Scientist: The target is a fibronectin type III domain-containing protein from Flavobacteriaceae: MRKLFYFMLVGLMLNCSSSNDDDNNSDNNTPIDEETCQTPQALSASVSSNLVTISWYDGNGSDLFNIEYGPLGFTLGNGTTINSSETYKDLIGLPSETTYDFYVRANCGGTETSEWAGPHSFVTD

The starting binder is a nanobody: QVQLVETGGGLVQPGGSLRLSCTASGFTFSANFMTWYRQAPGKQRELVAVIGPNSDFINYTDSVRGRFTISRDNTKNMVYLQMNSLKPEDTAVYYCNVNNRKSWGQGTQVTVSS

Here is the predicted structure of the unmutated complex.
Amino acid sequence: MRKLFYFMLVGLMLNCSSSNDDDNNSDNNTPIDEETCQTPQALSASVSSNLVTISWYDGNGSDLFNIEYGPLGFTLGNGTTINSSETYKDLIGLPSETTYDFYVRANCGGTETSEWAGPHSFVTD
Amino acid sequence: QVQLVETGGGLVQPGGSLRLSCTASGFTFSANFMTWYRQAPGKQRELVAVIGPNSDFINYTDSVRGRFTISRDNTKNMVYLQMNSLKPEDTAVYYCNVNNRKSWGQGTQVTVSS
């Protein structure tokens, strides 16, 4: 049974627990009720020397993301805020050998934003 | 500026295979998720596959899972789509893209027909 009223479908079948198939539906597709502002997915970090690149997947095609990061376990709202126009951001100058968390959300136009994704942890070199 | 050039399409019989290639420039390729989309006549463009920056995240729409394989080469700024067991329903113009960005290439036509 498919719950068309609240089924969640991304154009990408991450964690697909519903049986869909396509042509059939995706969608024909996806984005109907799920054209709401989707939360970023697949948060990751790449650490090399003094450079940390955090990245995420965005199903919305957004041009603006809000990022908040801080020491491991910080409370969202109390960290360092920064923005990106890409689905990644380079963080430079963080203290070495320190564990951080980051959160990210998409901005989907006007005042509409997604929920925050995160935390995702990384350790600086 | 972002440039995306798709190649490798063609006419193939059902059950056949094709390998699509995409050359990308104008952005930091190795930091971005890359995707393949397709658009069949009269339909909206739909996501086919996605691959993360380090190939550590890969997913497919259900209709191609098990038949198509996305891969990438960050040293050449290229992304690929190996398409096996092709069906007439796979007929479409195929596009690569960077994380749903609005810049698109011309695409490459895949036609699966006897």

With each chain numbered sequentially, how does the binder sit?

Colleague: All the structures and effects here are computed predictions about the interface, not measurements. In the binder's CDR1, F33 lies against target A42, W56 and Y57, while T28, A31 and N32 gather at target Y88. In CDR2, V50 meets target Y57 and F57 meets target A42. In CDR3, N99 hydrogen-bonds to the backbone of target D58, and K102 forms a salt bridge with target D63.

Scientist: Call the best design so far the template. What does the candidate F33M+N99K+N100Y do to it?

Colleague: The predicted effect is strongly negative. The swaps replace the binder's F33 ring, its N99 link to target D58, and N100, which grazes target G61. No reliable pose emerges, so the damage can't be traced to one swap.

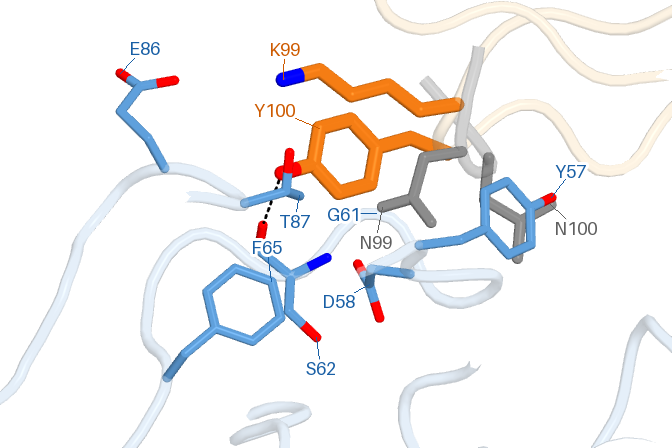
Binder swaps N99K+N100Y near target D58, G61 and T87, with old side chains gray, new ones orange and target residues blue. In every panel, a dashed line is a polar contact in that particular model; the discussion ignores those that don't recur across predictions.

Scientist: How about F33D+P53D+F57A?

Colleague: Its predicted effect is also very negative. Binder F33 and F57 both cover target A42 in the template, and P53 brushes target S55. The candidate can't be placed with confidence, perhaps because it gives up nonpolar surface and adds charges that are costly to bury.

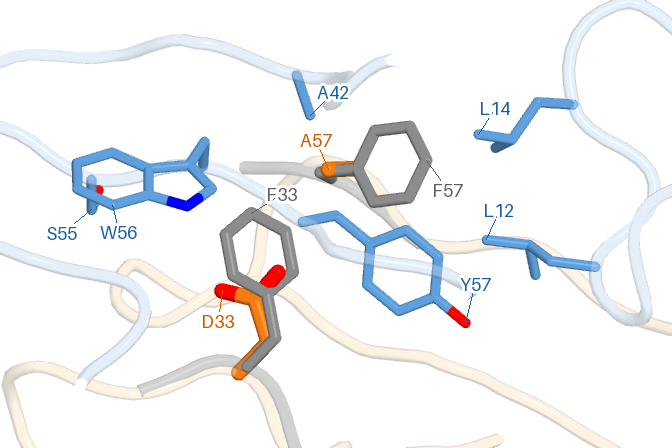
F33D+F57A overlaid on the template's pose, near target A42, W56 and Y57.

Scientist: And N32E+F33M+V50R?

Colleague: A large negative effect is predicted. Binder N32 hydrogen-bonds to target T87, while F33 and V50 rest against target Y57. Charged side chains may suit this patch poorly, but there is no dependable pose to check.

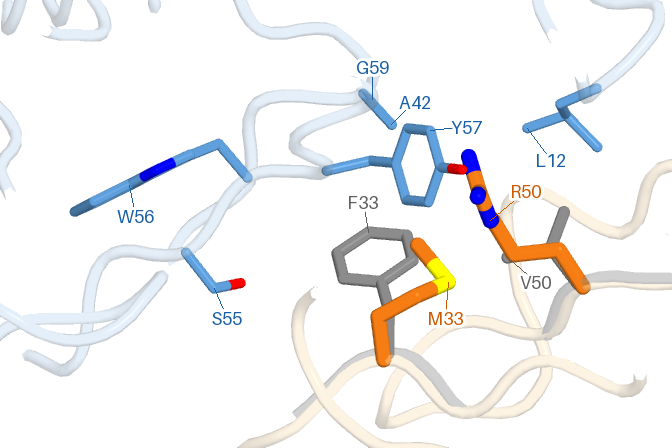
F33M+V50R overlaid on the template's pose, beside target W56 and Y57.

Scientist: What does F57Y do alone?

Colleague: The predicted effect is neutral, so the template stays. The pose shifts, but the binder's tyrosine lies on target A42 as the phenylalanine does. The added hydroxyl seems to contribute little.

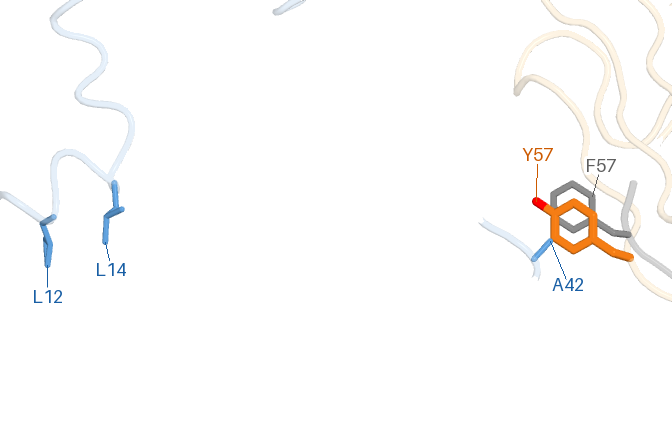
F57Y with target L12, L14 and A42.

Scientist: What about N54L+N100G?

Colleague: The predicted effect is positive, and this becomes the template. Binder N54 has no lasting partner, whereas L54 rests against target S46 on a strand. G100 gives up a faint touch on target G61, and the pose moves, losing the bridge from binder K102 to target D63. New packing or a more flexible CDR3 could outweigh that loss, but the swaps aren't separated.

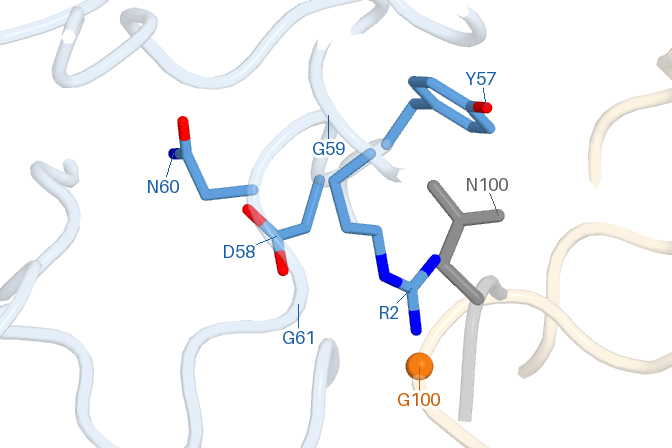
N100G beside the target loop from Y57 to G61.

Scientist: From there, L54I+N99Q?

Colleague: That has a strongly negative predicted effect, with no trustworthy pose. In the template, binder L54 meets target S46 and N99 bonds to the target D58 backbone. Glutamine's extra length might spoil that bond, or isoleucine's branching might fit badly.

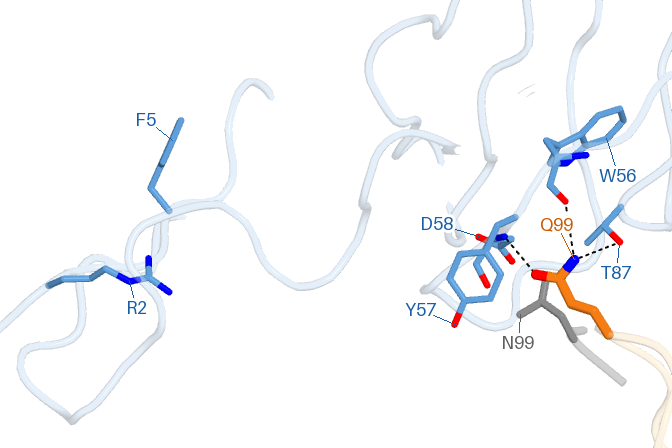
N99Q near target Y57, D58 and T87.

Scientist: How does G52N+F57Y+R101K fare?

Colleague: It comes out positive in the prediction, and all three swaps join the template. Binder N52 grazes target S44, where glycine has no stable contact. Binder Y57 keeps the packing with target A42, and K101 keeps arginine's salt bridge to target E86. The pose adjusts, but such similar contacts don't clearly explain the gain.

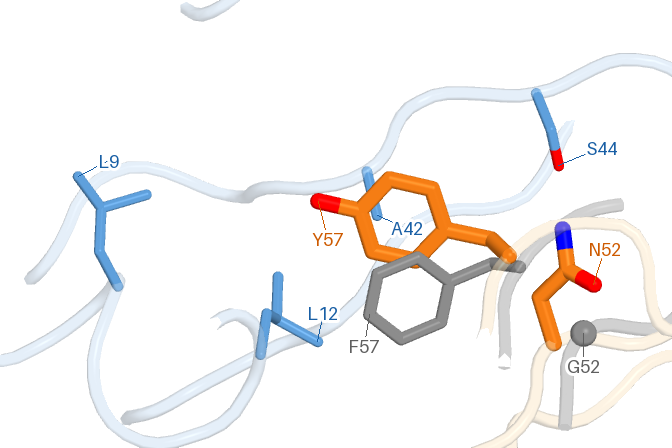
G52N+F57Y with target A42 and S44.

Scientist: What happens with F33Y+Y57N?

Colleague: The predicted effect is sharply negative. Binder F33 now nestles among target A42, S55, W56 and Y57, where even a hydroxyl may be hard to accommodate. The candidate also loses the binder's Y57 ring over target A42, and without a credible pose either could be responsible.

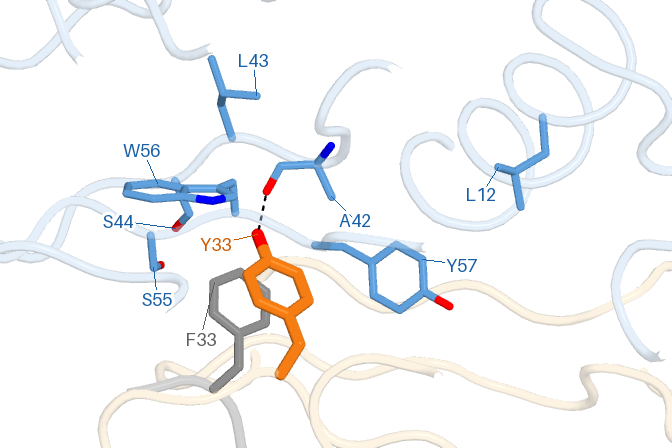
F33Y among target A42, S55, W56 and Y57.

Scientist: And F33G+T35I+N99R?

Colleague: Heavily negative, by the prediction, and the placement is uncertain. Glycine removes the binder's F33 ring, arginine replaces the compact amide at target D58, and T35I alters a glancing contact with target Y57. All three original residues touch that tyrosine, so its packing plausibly suffers.

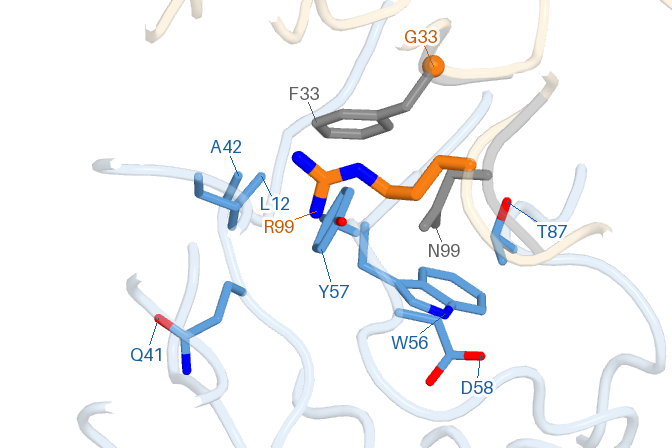
F33G+N99R overlaid on the template's pose, near target W56, Y57 and D58.

Scientist: What of A31L+N32W+N59S?

Colleague: The predicted effect is large and negative. Binder A31 and N32 lie against target Y88, with N32 also bonding to target T87, while N59 has no regular partner. Larger side chains might crowd Y88, though no reliable pose shows it.

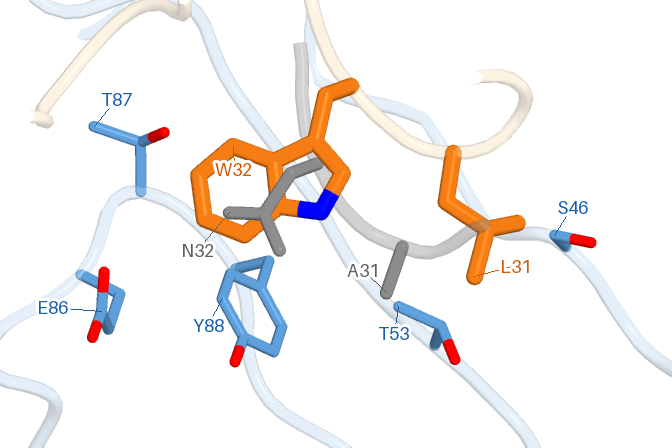
A31L+N32W near target T87 and Y88.

Scientist: Suppose the swaps are F33L+N59D?

Colleague: Then the predicted effect is strongly negative, with no settled pose. Leucine stays hydrophobic but lacks the flat ring that binder F33 sets against target W56 and Y57. Since binder N59 makes no steady contact, I suspect the ring, although an added negative charge could matter too.

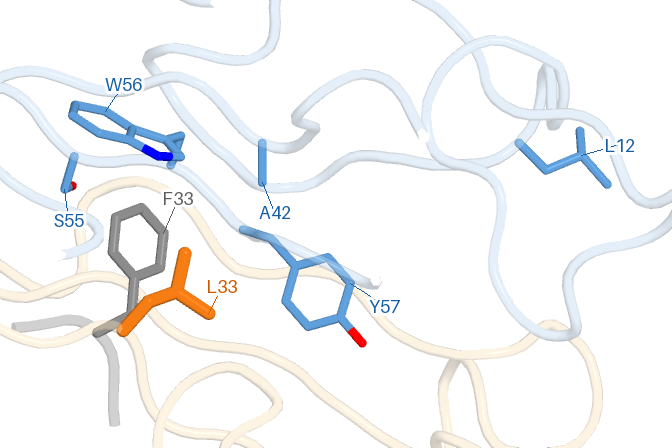
F33L with target A42, S55, W56 and Y57.

Scientist: How about N99G+K101L?

Colleague: A very negative effect is predicted. The swaps remove the binder side chains that bond to the target D58 backbone and pair with target E86. Neither replacement offers a polar side chain, which may be why no convincing pose appears.

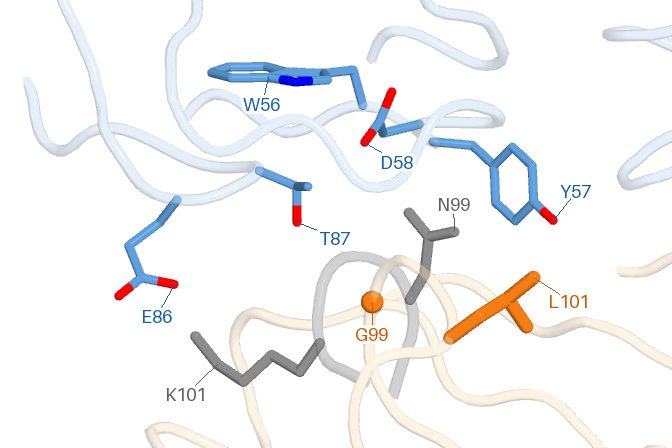
N99G+K101L overlaid on the template's pose, near target D58 and E86.

Scientist: What does L54R do by itself?

Colleague: Its predicted effect is negative. The binder trades leucine's packing against target S46 for arginine's hydrogen bond to the target A45 backbone, and the pose shifts. That bond apparently doesn't repay the lost packing and the cost of drawing a charge away from water.

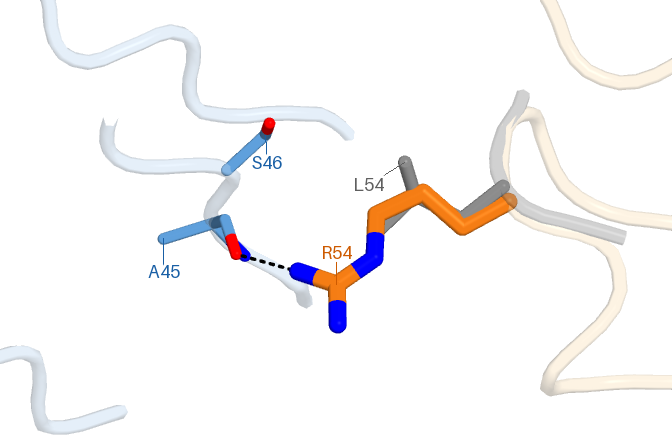
L54R beside target A45 and S46.

Scientist: And G100H?

Colleague: The predicted effect is strongly negative. Binder G100 has no lasting contact, while histidine hydrogen-bonds to target E86 and presses against E86 and T87. Those added contacts don't explain the loss. The pose moves, so bulk here may push CDR3 out of a better arrangement.

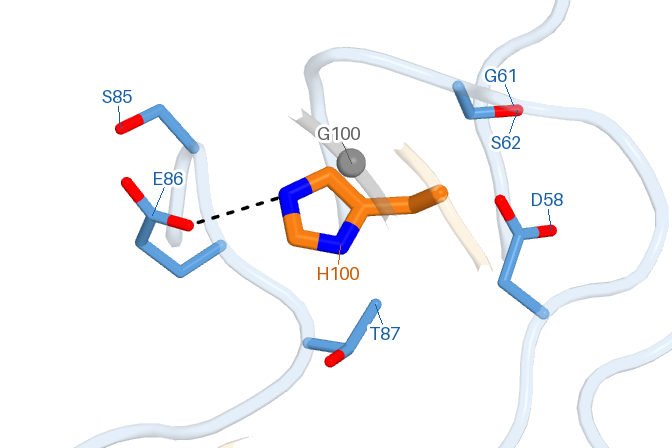
G100H near target D58, E86 and T87.

Scientist: What about A31K?

Colleague: This swap has a positive predicted effect and enters the template. The binder's alanine touches only target Y88. Lysine keeps that contact in a shifted pose, reaches target T53 and forms a salt bridge with target D90. Its hydrocarbon stem probably covers the strand surface while carrying the charge to the acid.

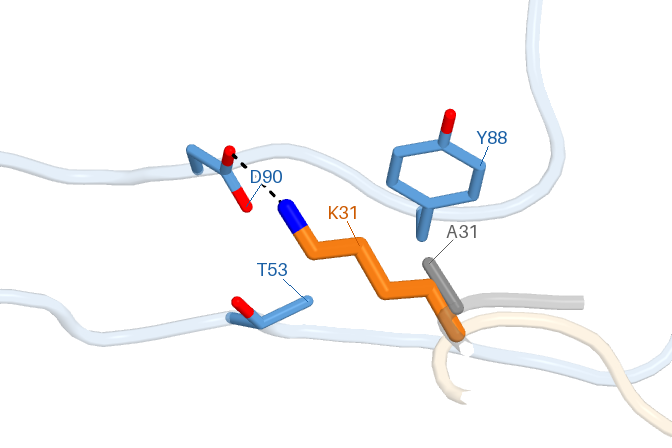
A31K with target T53, Y88 and D90.

Scientist: How does N52T+D56Y turn out?

Colleague: Strongly negative in the prediction, with no dependable pose. Binder N52 only skims target S44 and D56 has no consistent partner, so the contacts leave this unexplained. A change in CDR2's shape is one possibility.

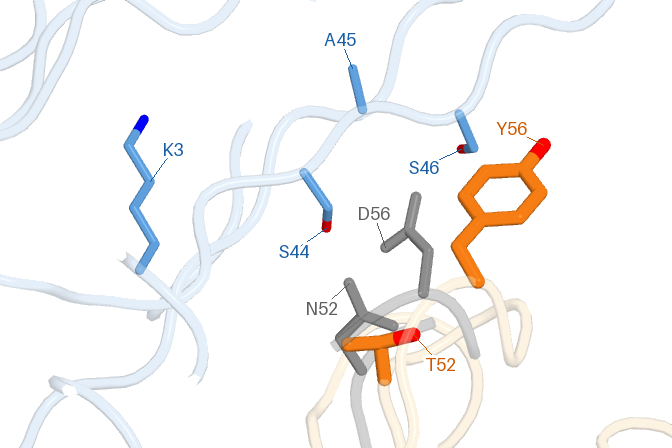
N52T+D56Y near target S44, A45 and S46.

Scientist: And K31R+V50Y+Y57R?

Colleague: The predicted effect is negative. Binder R31 keeps target Y88 and the D90 bridge but loses target T53. Binder Y50 adds target A42 to its contact with target Y57, and R57 stays on A42 while bonding to the target L43 backbone. As the pose shifts, binder N52 also bonds to target S44. The extra contacts don't yield a better candidate, and no single swap can be blamed.

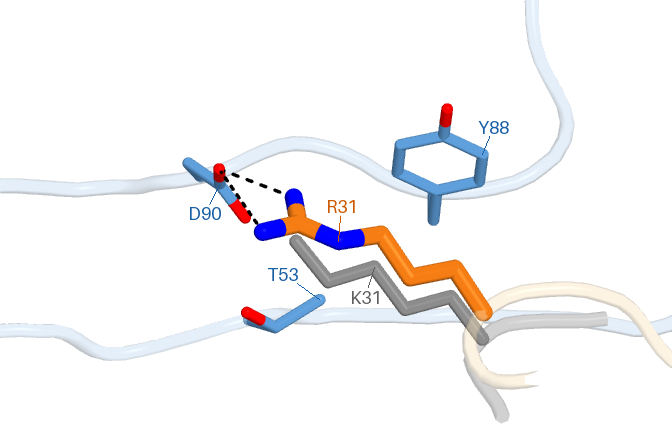
K31R with target T53, Y88 and D90.

Scientist: Which design is best overall?

Colleague: The one carrying A31K+G52N+N54L+F57Y+N100G+R101K. Relative to the start, the predicted effect is strongly positive, and its interface is modelled with confidence. Its sequence is: QVQLVETGGGLVQPGGSLRLSCTASGFTFSKNFMTWYRQAPGKQRELVAVINPLSDYINYTDSVRGRFTISRDNTKNMVYLQMNSLKPEDTAVYYCNVNGKKSWGQGTQVTVSS

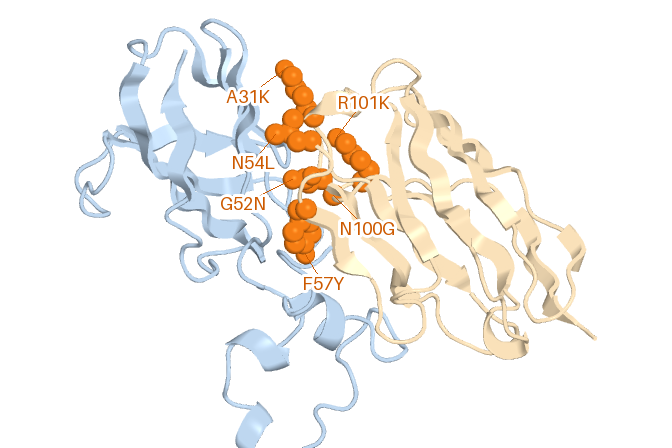
The whole final complex, with the target pale blue, the binder pale orange and side chains that differ from the start as orange spheres.

Scientist: So what does this target want from a binder?

Colleague: The predictions favor phenylalanine at binder position 33 against target A42, S55, W56 and Y57, with V50 alongside, a compact N32 at target Y88, and N99 bonding to the target D58 backbone. Every candidate replacing F33 or N99 fares much worse, though each carries other swaps too.

Around that center, they favor lysine at binder 31 for target D90, a positive charge at 101 for target E86, leucine at 54 against target S46, and phenylalanine or tyrosine at 57 over target A42. Position 100 seems best kept small. They argue against arginine at 54, histidine at 100, and assuming that an added hydrogen bond improves the fit.